The starting design was a 66-residue minibinder directed against an RsmD-family RNA methyltransferase from Marinitoga. It lay with its N-terminal loop and first helix against a patch of the target made of helices, strands and loops. All structures and binding outcomes described here were computed, and none was measured.

Target sequence: MLSIESGSLRGKKVMTVNDKRTRYTPANVRRAIFNFVDVEDMKSLEIFGGSGIVTFEFLSSGATDATIIEASKKACSTILKNARNLGVKDKINLICSDFRNAIAKLTEKYDIIFMDPPFQMGLADEAMKKISENSNIYDEDTLIIVEHSKREEISEKYGELAVYKVYNYGDIKLTLFTMGGK

Starting binder sequence: KKPDIPIILFVDPDSSVEAEKEYLNYLKEKYEKWKADGSLTPEELEEMREAIEKFERDIEEFERRQ

This is the structural model for those sequences.
Amino acid sequence: MLSIESGSLRGKKVMTVNDKRTRYTPANVRRAIFNFVDVEDMKSLEIFGGSGIVTFEFLSSGATDATIIEASKKACSTILKNARNLGVKDKINLICSDFRNAIAKLTEKYDIIFMDPPFQMGLADEAMKKISENSNIYDEDTLIIVEHSKREEISEKYGELAVYKVYNYGDIKLTLFTMGGK
Amino acid sequence: KKPDIPIILFVDPDSSVEAEKEYLNYLKEKYEKWKADGSLTPEELEEMREAIEKFERDIEEFERRQ
Repeated sequence: MLSIESGSLRGKKVMTVNDKRTRYTPANVRRAIFNFVDVEDMKSLEIFGGSGIVTFEFLSSGATDATIIEASKKACSTILKNARNLGVKDKINLICSDFRNAIAKLTEKYDIIFMDPPFQMGLADEAMKKISENSNIYDEDTLIIVEHSKREEISEKYGELAVYKVYNYGDIKLTLFTMGGK
Repeated sequence: KKPDIPIILFVDPDSSVEAEKEYLNYLKEKYEKWKADGSLTPEELEEMREAIEKFERDIEEFERRQ
């Protein structure tokens, strides 16, 4: 069970997927995101949604709506239960599908794109490639946040998307991408 | 501006019938909401409806094989 750290839903509980090996975005990392991004009135995309905690943090802090991509039906069931319990089901669009197929079909622009894939499987690199290949979903104002292991290699550039900043939290990095690295 | 619709729908052989039906019901609710509020064109609604119907048949097949 995780707790929302701030905003209108602060202190509310979020169920986790019942999988002892599943890693979730740590609370200190979730809090850190809000030190460098203001989500008020923004539309978010989360890839590898898990429990939905990061999306719910965004909605709690003023994001207008969100799309979540998650391939696991078990995780998707958890996301739906959490969204219902938090009263935000109408603000999410849950795409329960493999990220490779789902990203290619997206047509909306997102202000914030977040991902926290399983570590050290090359999935962050692959997702960034897919995002870069679909210019419909980002523009010059889009911030992409990649949570990954410090040991996992990702490129500094994917098409027009380039590293803007890198933050370190022990063995975890947050690598931020923007158009042109600006 | 229109929502991204989930039209590529697969039954996960490692999931449960209950989880598959829960997602199906979610999609049906979204379809009715987007139809009612005008978020999708008639063509997009038809595409989504067809995807949901195929998914429902696939879930029925999956349930029968259990």

In the binder's loop, Asp4 was hydrogen-bonded to the target around Asn93, Thr107 and Tyr110, while Pro6 and Ile8 rested on target Ile95 and Lys105. Binder Phe10, Ser15, Ala19 and Glu20 gathered around target Lys73. Further along the first helix, Glu22 met target Ser77, Tyr23 and Tyr26 bonded to the backbone of the target strand running from Ile92 to Cys96, and Glu29 paired with target Lys89. Each variant was made from the running best, initially this design, and compared with it.

The first variant, E20K+K33E, moved predicted binding sharply downward, and no reliable bound arrangement was found. Binder Glu20 had formed a salt bridge with target Lys73, whereas binder Lys33 had no stable partner. A lysine at position 20 would replace attraction with repulsion, which is the likelier explanation, although the two charge reversals were not separated.

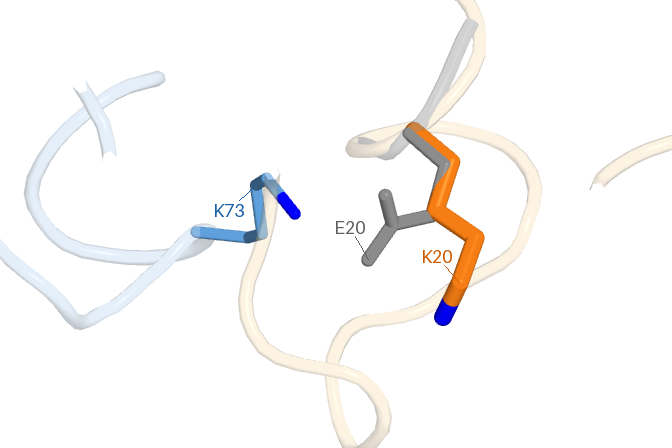
E20K overlaid on the earlier design's pose beside target Lys73, with the old side chain in gray, the new one in orange and target residues in blue. Here and below, any dashes link polar atoms that lie close in one sampled model; the text counts only contacts that most of the models share.

In comparison with the running best, the binder carrying D4V+A19W showed a large loss of predicted affinity and could not be placed with confidence. Valine cannot supply the side-chain hydrogen bonds that Asp4 had made near target Thr107 and Tyr110. Tryptophan, meanwhile, put a bulky ring where a small alanine had sat against target Lys73. Either mutation could have been responsible.

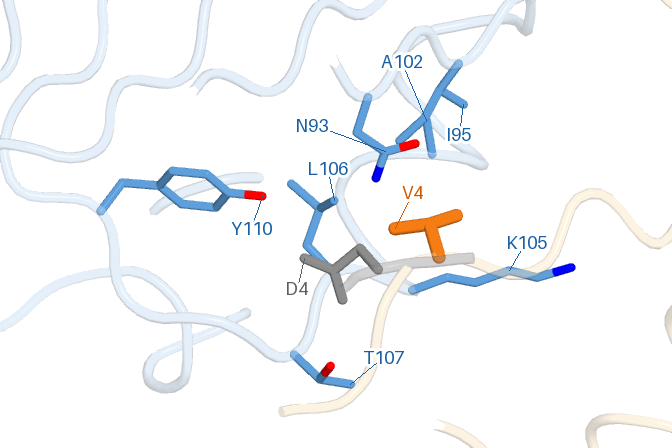
D4V with nearby target residues, including Asn93, Leu106, Thr107 and Tyr110.

F55E appeared to be inconsequential for predicted binding. Phe55, in the binder's second helix, had only grazed target Lys73. The glutamate formed a salt bridge with that lysine, and binder Asp12 also came into contact with it. Since Lys73 was already paired with binder Glu20, another acidic partner may have had little to add. The mutation was not kept.

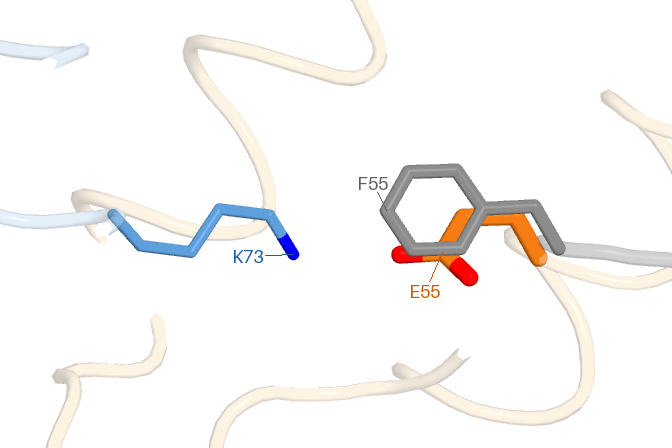
F55E and target Lys73.

With K2R+I8D, modelled binding improved, and this variant became the running best. Arginine at binder position 2 only brushed target Thr107 and Glu108, as the lysine had. Aspartate at position 8 preserved the isoleucine's packing against target Lys105 and added a salt bridge to it. The contacts therefore pointed to I8D, whose charge complemented the lysine, though the pair alone could not establish this.

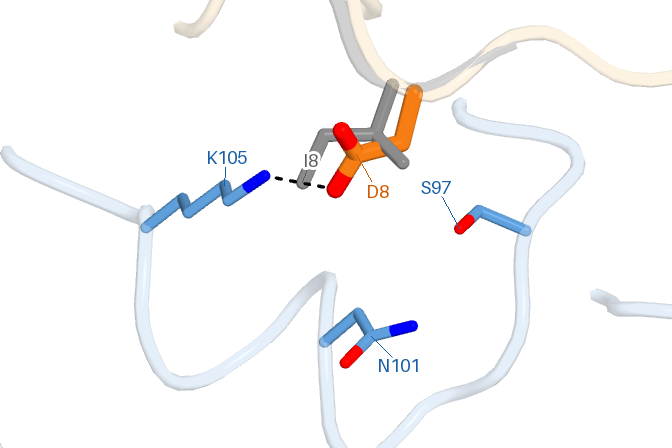
I8D with target Ser97, Asn101 and Lys105.

The variant Y26V+E29Q was predicted to be strongly destabilizing for binding, leaving no dependable pose. Binder Tyr26 had packed against target Leu80 and Leu94 while hydrogen-bonding to the backbone of Ile92 and Leu94. Valine has neither the reach nor the hydroxyl to do the same. Glutamine at position 29 also removed the charge that had paired with target Lys89, so the cost could not be assigned to one site.

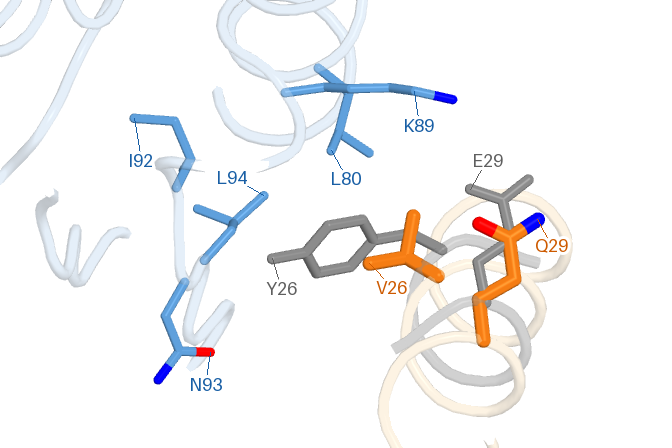
Y26V+E29Q with target Leu80, Lys89, Ile92, Asn93 and Leu94.

With D4E+E22R in place, the binder was expected to bind far more weakly, and its position on the target became uncertain. Glutamate retained the charge of Asp4, but its extra length may have displaced the carboxylate from target Thr107 and Tyr110. Binder Glu22 had hydrogen-bonded to target Ser77 and packed against Leu80. Arginine there would bring a positive charge to a target helix that already carried Lys81 and Arg84.

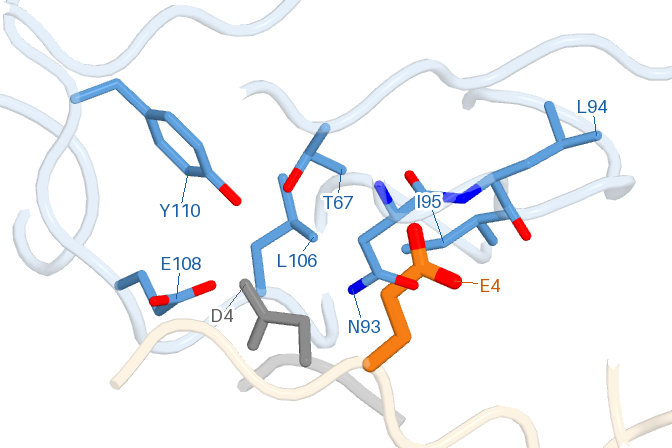
D4E superimposed on the earlier design's pose, with target residues including Asn93, Leu106, Glu108 and Tyr110.

For E22Q+W34Y, the predicted direction was steeply downward, again without a trustworthy complex. Glutamine can still form hydrogen bonds and is close to glutamate in size, so the main change beside target Ser77 and Leu80 was the loss of charge. Tyrosine offered a smaller ring than binder Trp34, which had lain against target Asn93. Both mutations were conservative, but at least one, or their combination, was poorly tolerated.

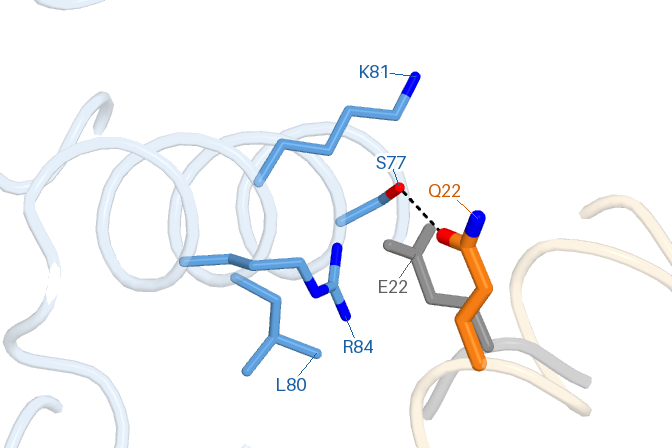
E22Q with target Ser77, Leu80, Lys81 and Arg84.

Relative to the running best, the binder carrying D8N showed a loss of predicted affinity. Asparagine still packed against target Lys105, but the salt bridge was gone. Because the two side chains are nearly identical in shape, this single mutation suggested that the negative charge itself was useful at binder position 8. Aspartate was retained.

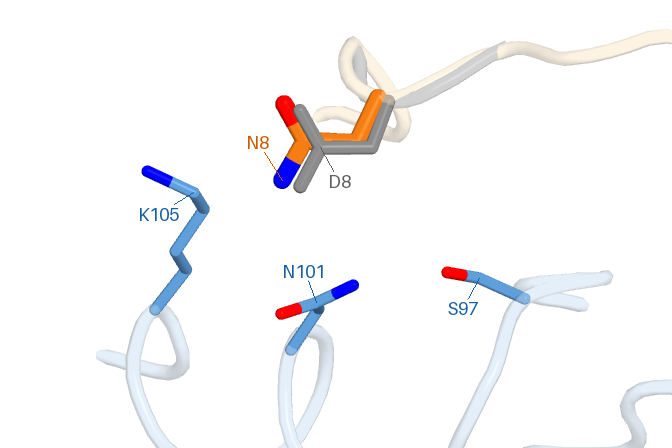
D8N with target Ser97, Asn101 and Lys105.

K33Q+A51G seemed favorable to binding in the model and was carried forward. Binder Lys33 had scarcely reached target Asp90, whereas glutamine packed against it and hydrogen-bonded to its backbone, a role well suited to an amide. Position 51, in the second helix, made no stable target contact as either alanine or glycine. The binder's loop contacts also shifted: Ile7 settled against target Asn101 and Lys105, Asp8 now lay against Ser97, and Asp4 lost its hydrogen bond to Tyr110. The glutamine offered the more direct explanation, but an indirect effect of the glycine could not be excluded.

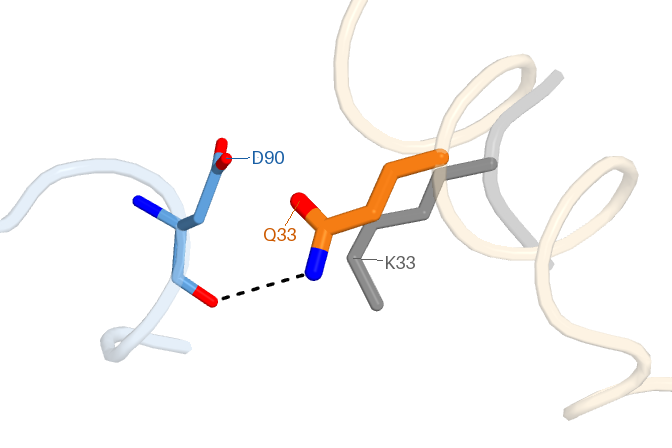
K33Q and target Asp90.

Under P3G+E22K, computed binding worsened greatly, and no convincing pose emerged. Binder Pro3 had made only glancing contact with target Asn93 and Glu108, but replacing it with glycine may have loosened the loop next to Asp4. Lysine reversed the charge of Glu22, which had packed against target Ser77 and Leu80, and would probably be repelled by the basic residues nearby.

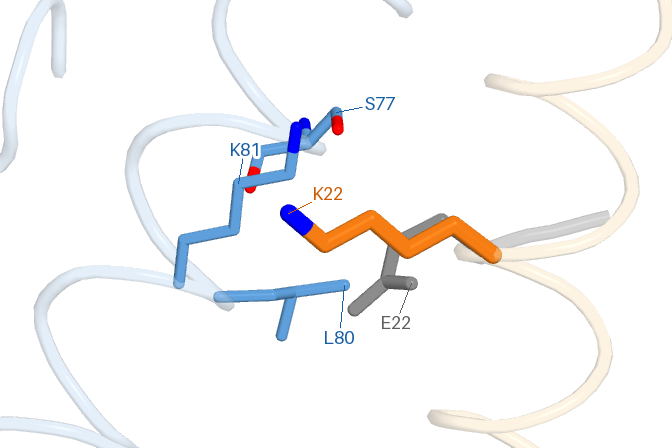
E22K laid onto the earlier design's pose, with target Ser77, Leu80 and Lys81.

The combination D8E+E29R was also computed to destabilize binding severely, with no well-defined complex. In the running best, binder Asp8 was hydrogen-bonded to target Ser97, and the longer glutamate may have fitted that spot less well. Arginine at position 29 would turn the salt bridge with target Lys89 into a meeting of like charges. That repulsion was a plausible cause, but it was not tested alone.

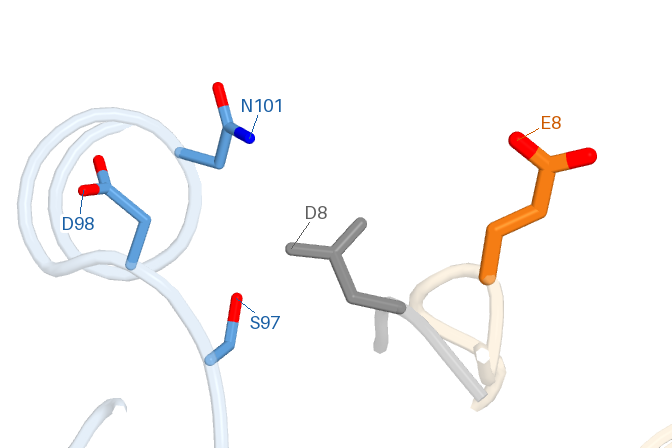
D8E overlaid on the earlier design's pose, with target Ser97, Asp98 and Asn101.

A binder containing D4P+E18I was predicted to bind much less well and could not be positioned reliably. Asp4 had bonded to target Asn93 through its backbone and also to Thr107. Proline lacks both a backbone NH and a polar side chain, and it restricts the conformation of a loop. Binder Glu18 had no lasting target contact, so suspicion fell mainly on position 4.

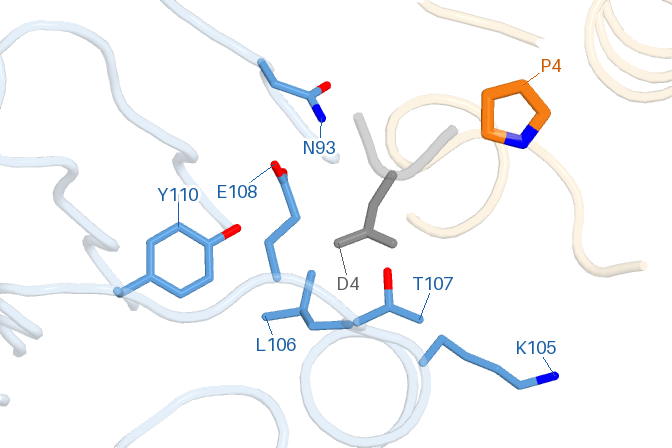
D4P superimposed on the earlier design's pose, with target residues including Asn93, Leu106, Thr107 and Glu108.

E22L on its own sent predicted binding far downward, and no credible pose remained. Binder Glu22 had packed against target Ser77 and Leu80, contacts that a leucine might have been expected to preserve, so packing did not explain the result. Arginine, glutamine, lysine and leucine all removed the negative charge, suggesting that an acid was preferred near target Lys81 and Arg84. Only leucine, however, was examined without a second mutation.

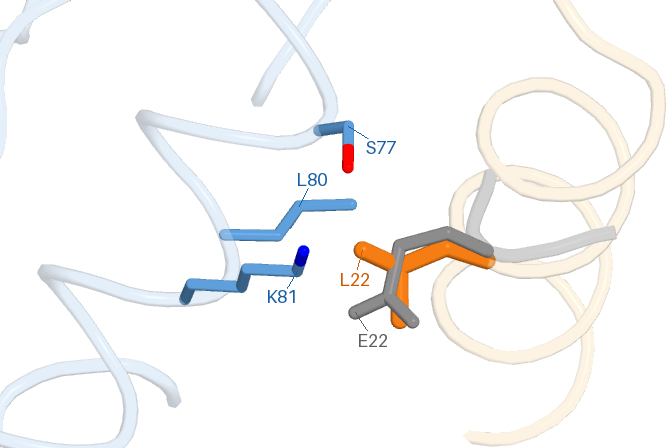
E22L with target Ser77, Leu80 and Lys81.

Compared with the running best, Y23M+Y26F showed a large drop in modelled affinity, and the binder's placement was unresolved. Binder Tyr23 had packed on target Leu94 and Cys96 and bonded to their backbone, while Tyr26 had bonded to the backbone of Ile92 and Leu94. Methionine and phenylalanine kept hydrophobic bulk but lacked the hydroxyls. Hydrogen bonding to the target strand therefore probably mattered, although the share of each tyrosine remained unknown.

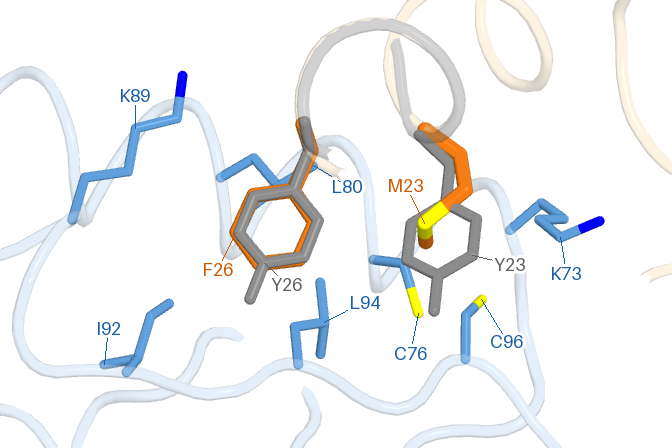
Y23M+Y26F laid onto the earlier design's pose, with target residues including Leu80, Ile92, Leu94 and Cys96.

D8Y appeared highly unfavorable to predicted binding. The tyrosine packed against target Asn101 but gave up the aspartate's hydrogen bond and packing with Ser97, and binder Ile7 lost its own contact with Asn101. The large, uncharged ring seemed to displace its neighbor, consistent with a preference for a short acidic side chain at position 8.

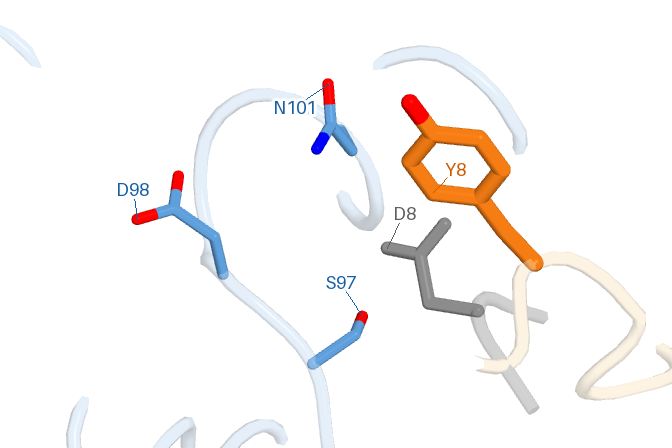
D8Y with target Ser97, Asp98 and Asn101.

With A19D, predicted binding improved, and the mutation was kept. Alanine at this position in the binder's first helix had touched only target Lys73. Aspartate maintained that contact and also packed against and hydrogen-bonded to Ser77. A compact polar side chain apparently made use of a partner that alanine could not engage. Its charge may also have suited target Lys73 and Lys74, although it formed no salt bridge with them.

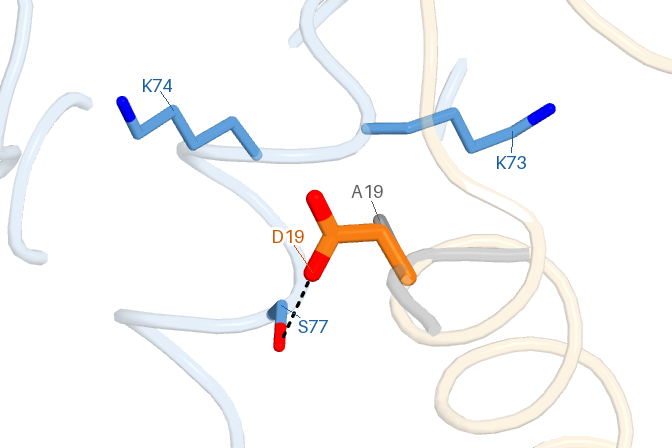
A19D with target Lys73, Lys74 and Ser77.

This last variant was the best overall. It carried K2R+I8D+A19D+K33Q+A51G and was predicted to bind far better than the starting design, with a confidently modelled interface. In that model, binder Glu22 formed a salt bridge with target Arg84, and binder Asp8 was hydrogen-bonded to Ser97 and Asn101.

Final binder sequence: KRPDIPIDLFVDPDSSVEDEKEYLNYLKEKYEQWKADGSLTPEELEEMREGIEKFERDIEEFERRQ

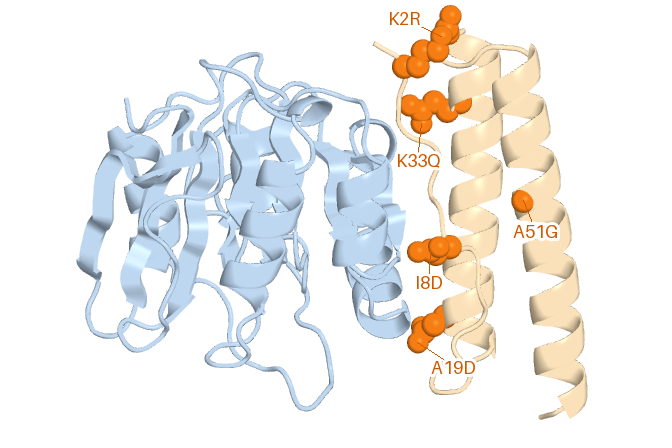
The whole final complex, with the target in pale blue, the binder in pale orange and side chains that differ from the start as orange spheres.

Taken together, the predictions favored a binder that offered acidic side chains to this lysine- and arginine-rich surface and hydrogen bonds to the target's backbone. Single mutations gave the clearest support to aspartate at binder position 8, near target Ser97, Asn101 and Lys105, aspartate at 19, beside Lys73 and Ser77, and glutamate at 22, near Leu80 and Arg84. Paired mutations less directly favored aspartate at 4 by target Thr107, glutamates at 20 and 29 opposite Lys73 and Lys89, tyrosines at 23 and 26 along the Ile92 to Cys96 strand, and glutamine at 33 against Asp90. The predictions argued against neutralizing or reversing these acids, placing a bulky ring at position 8, or stripping the tyrosines of their hydroxyls. A further acid aimed from position 55 at the already paired Lys73 brought no predicted benefit.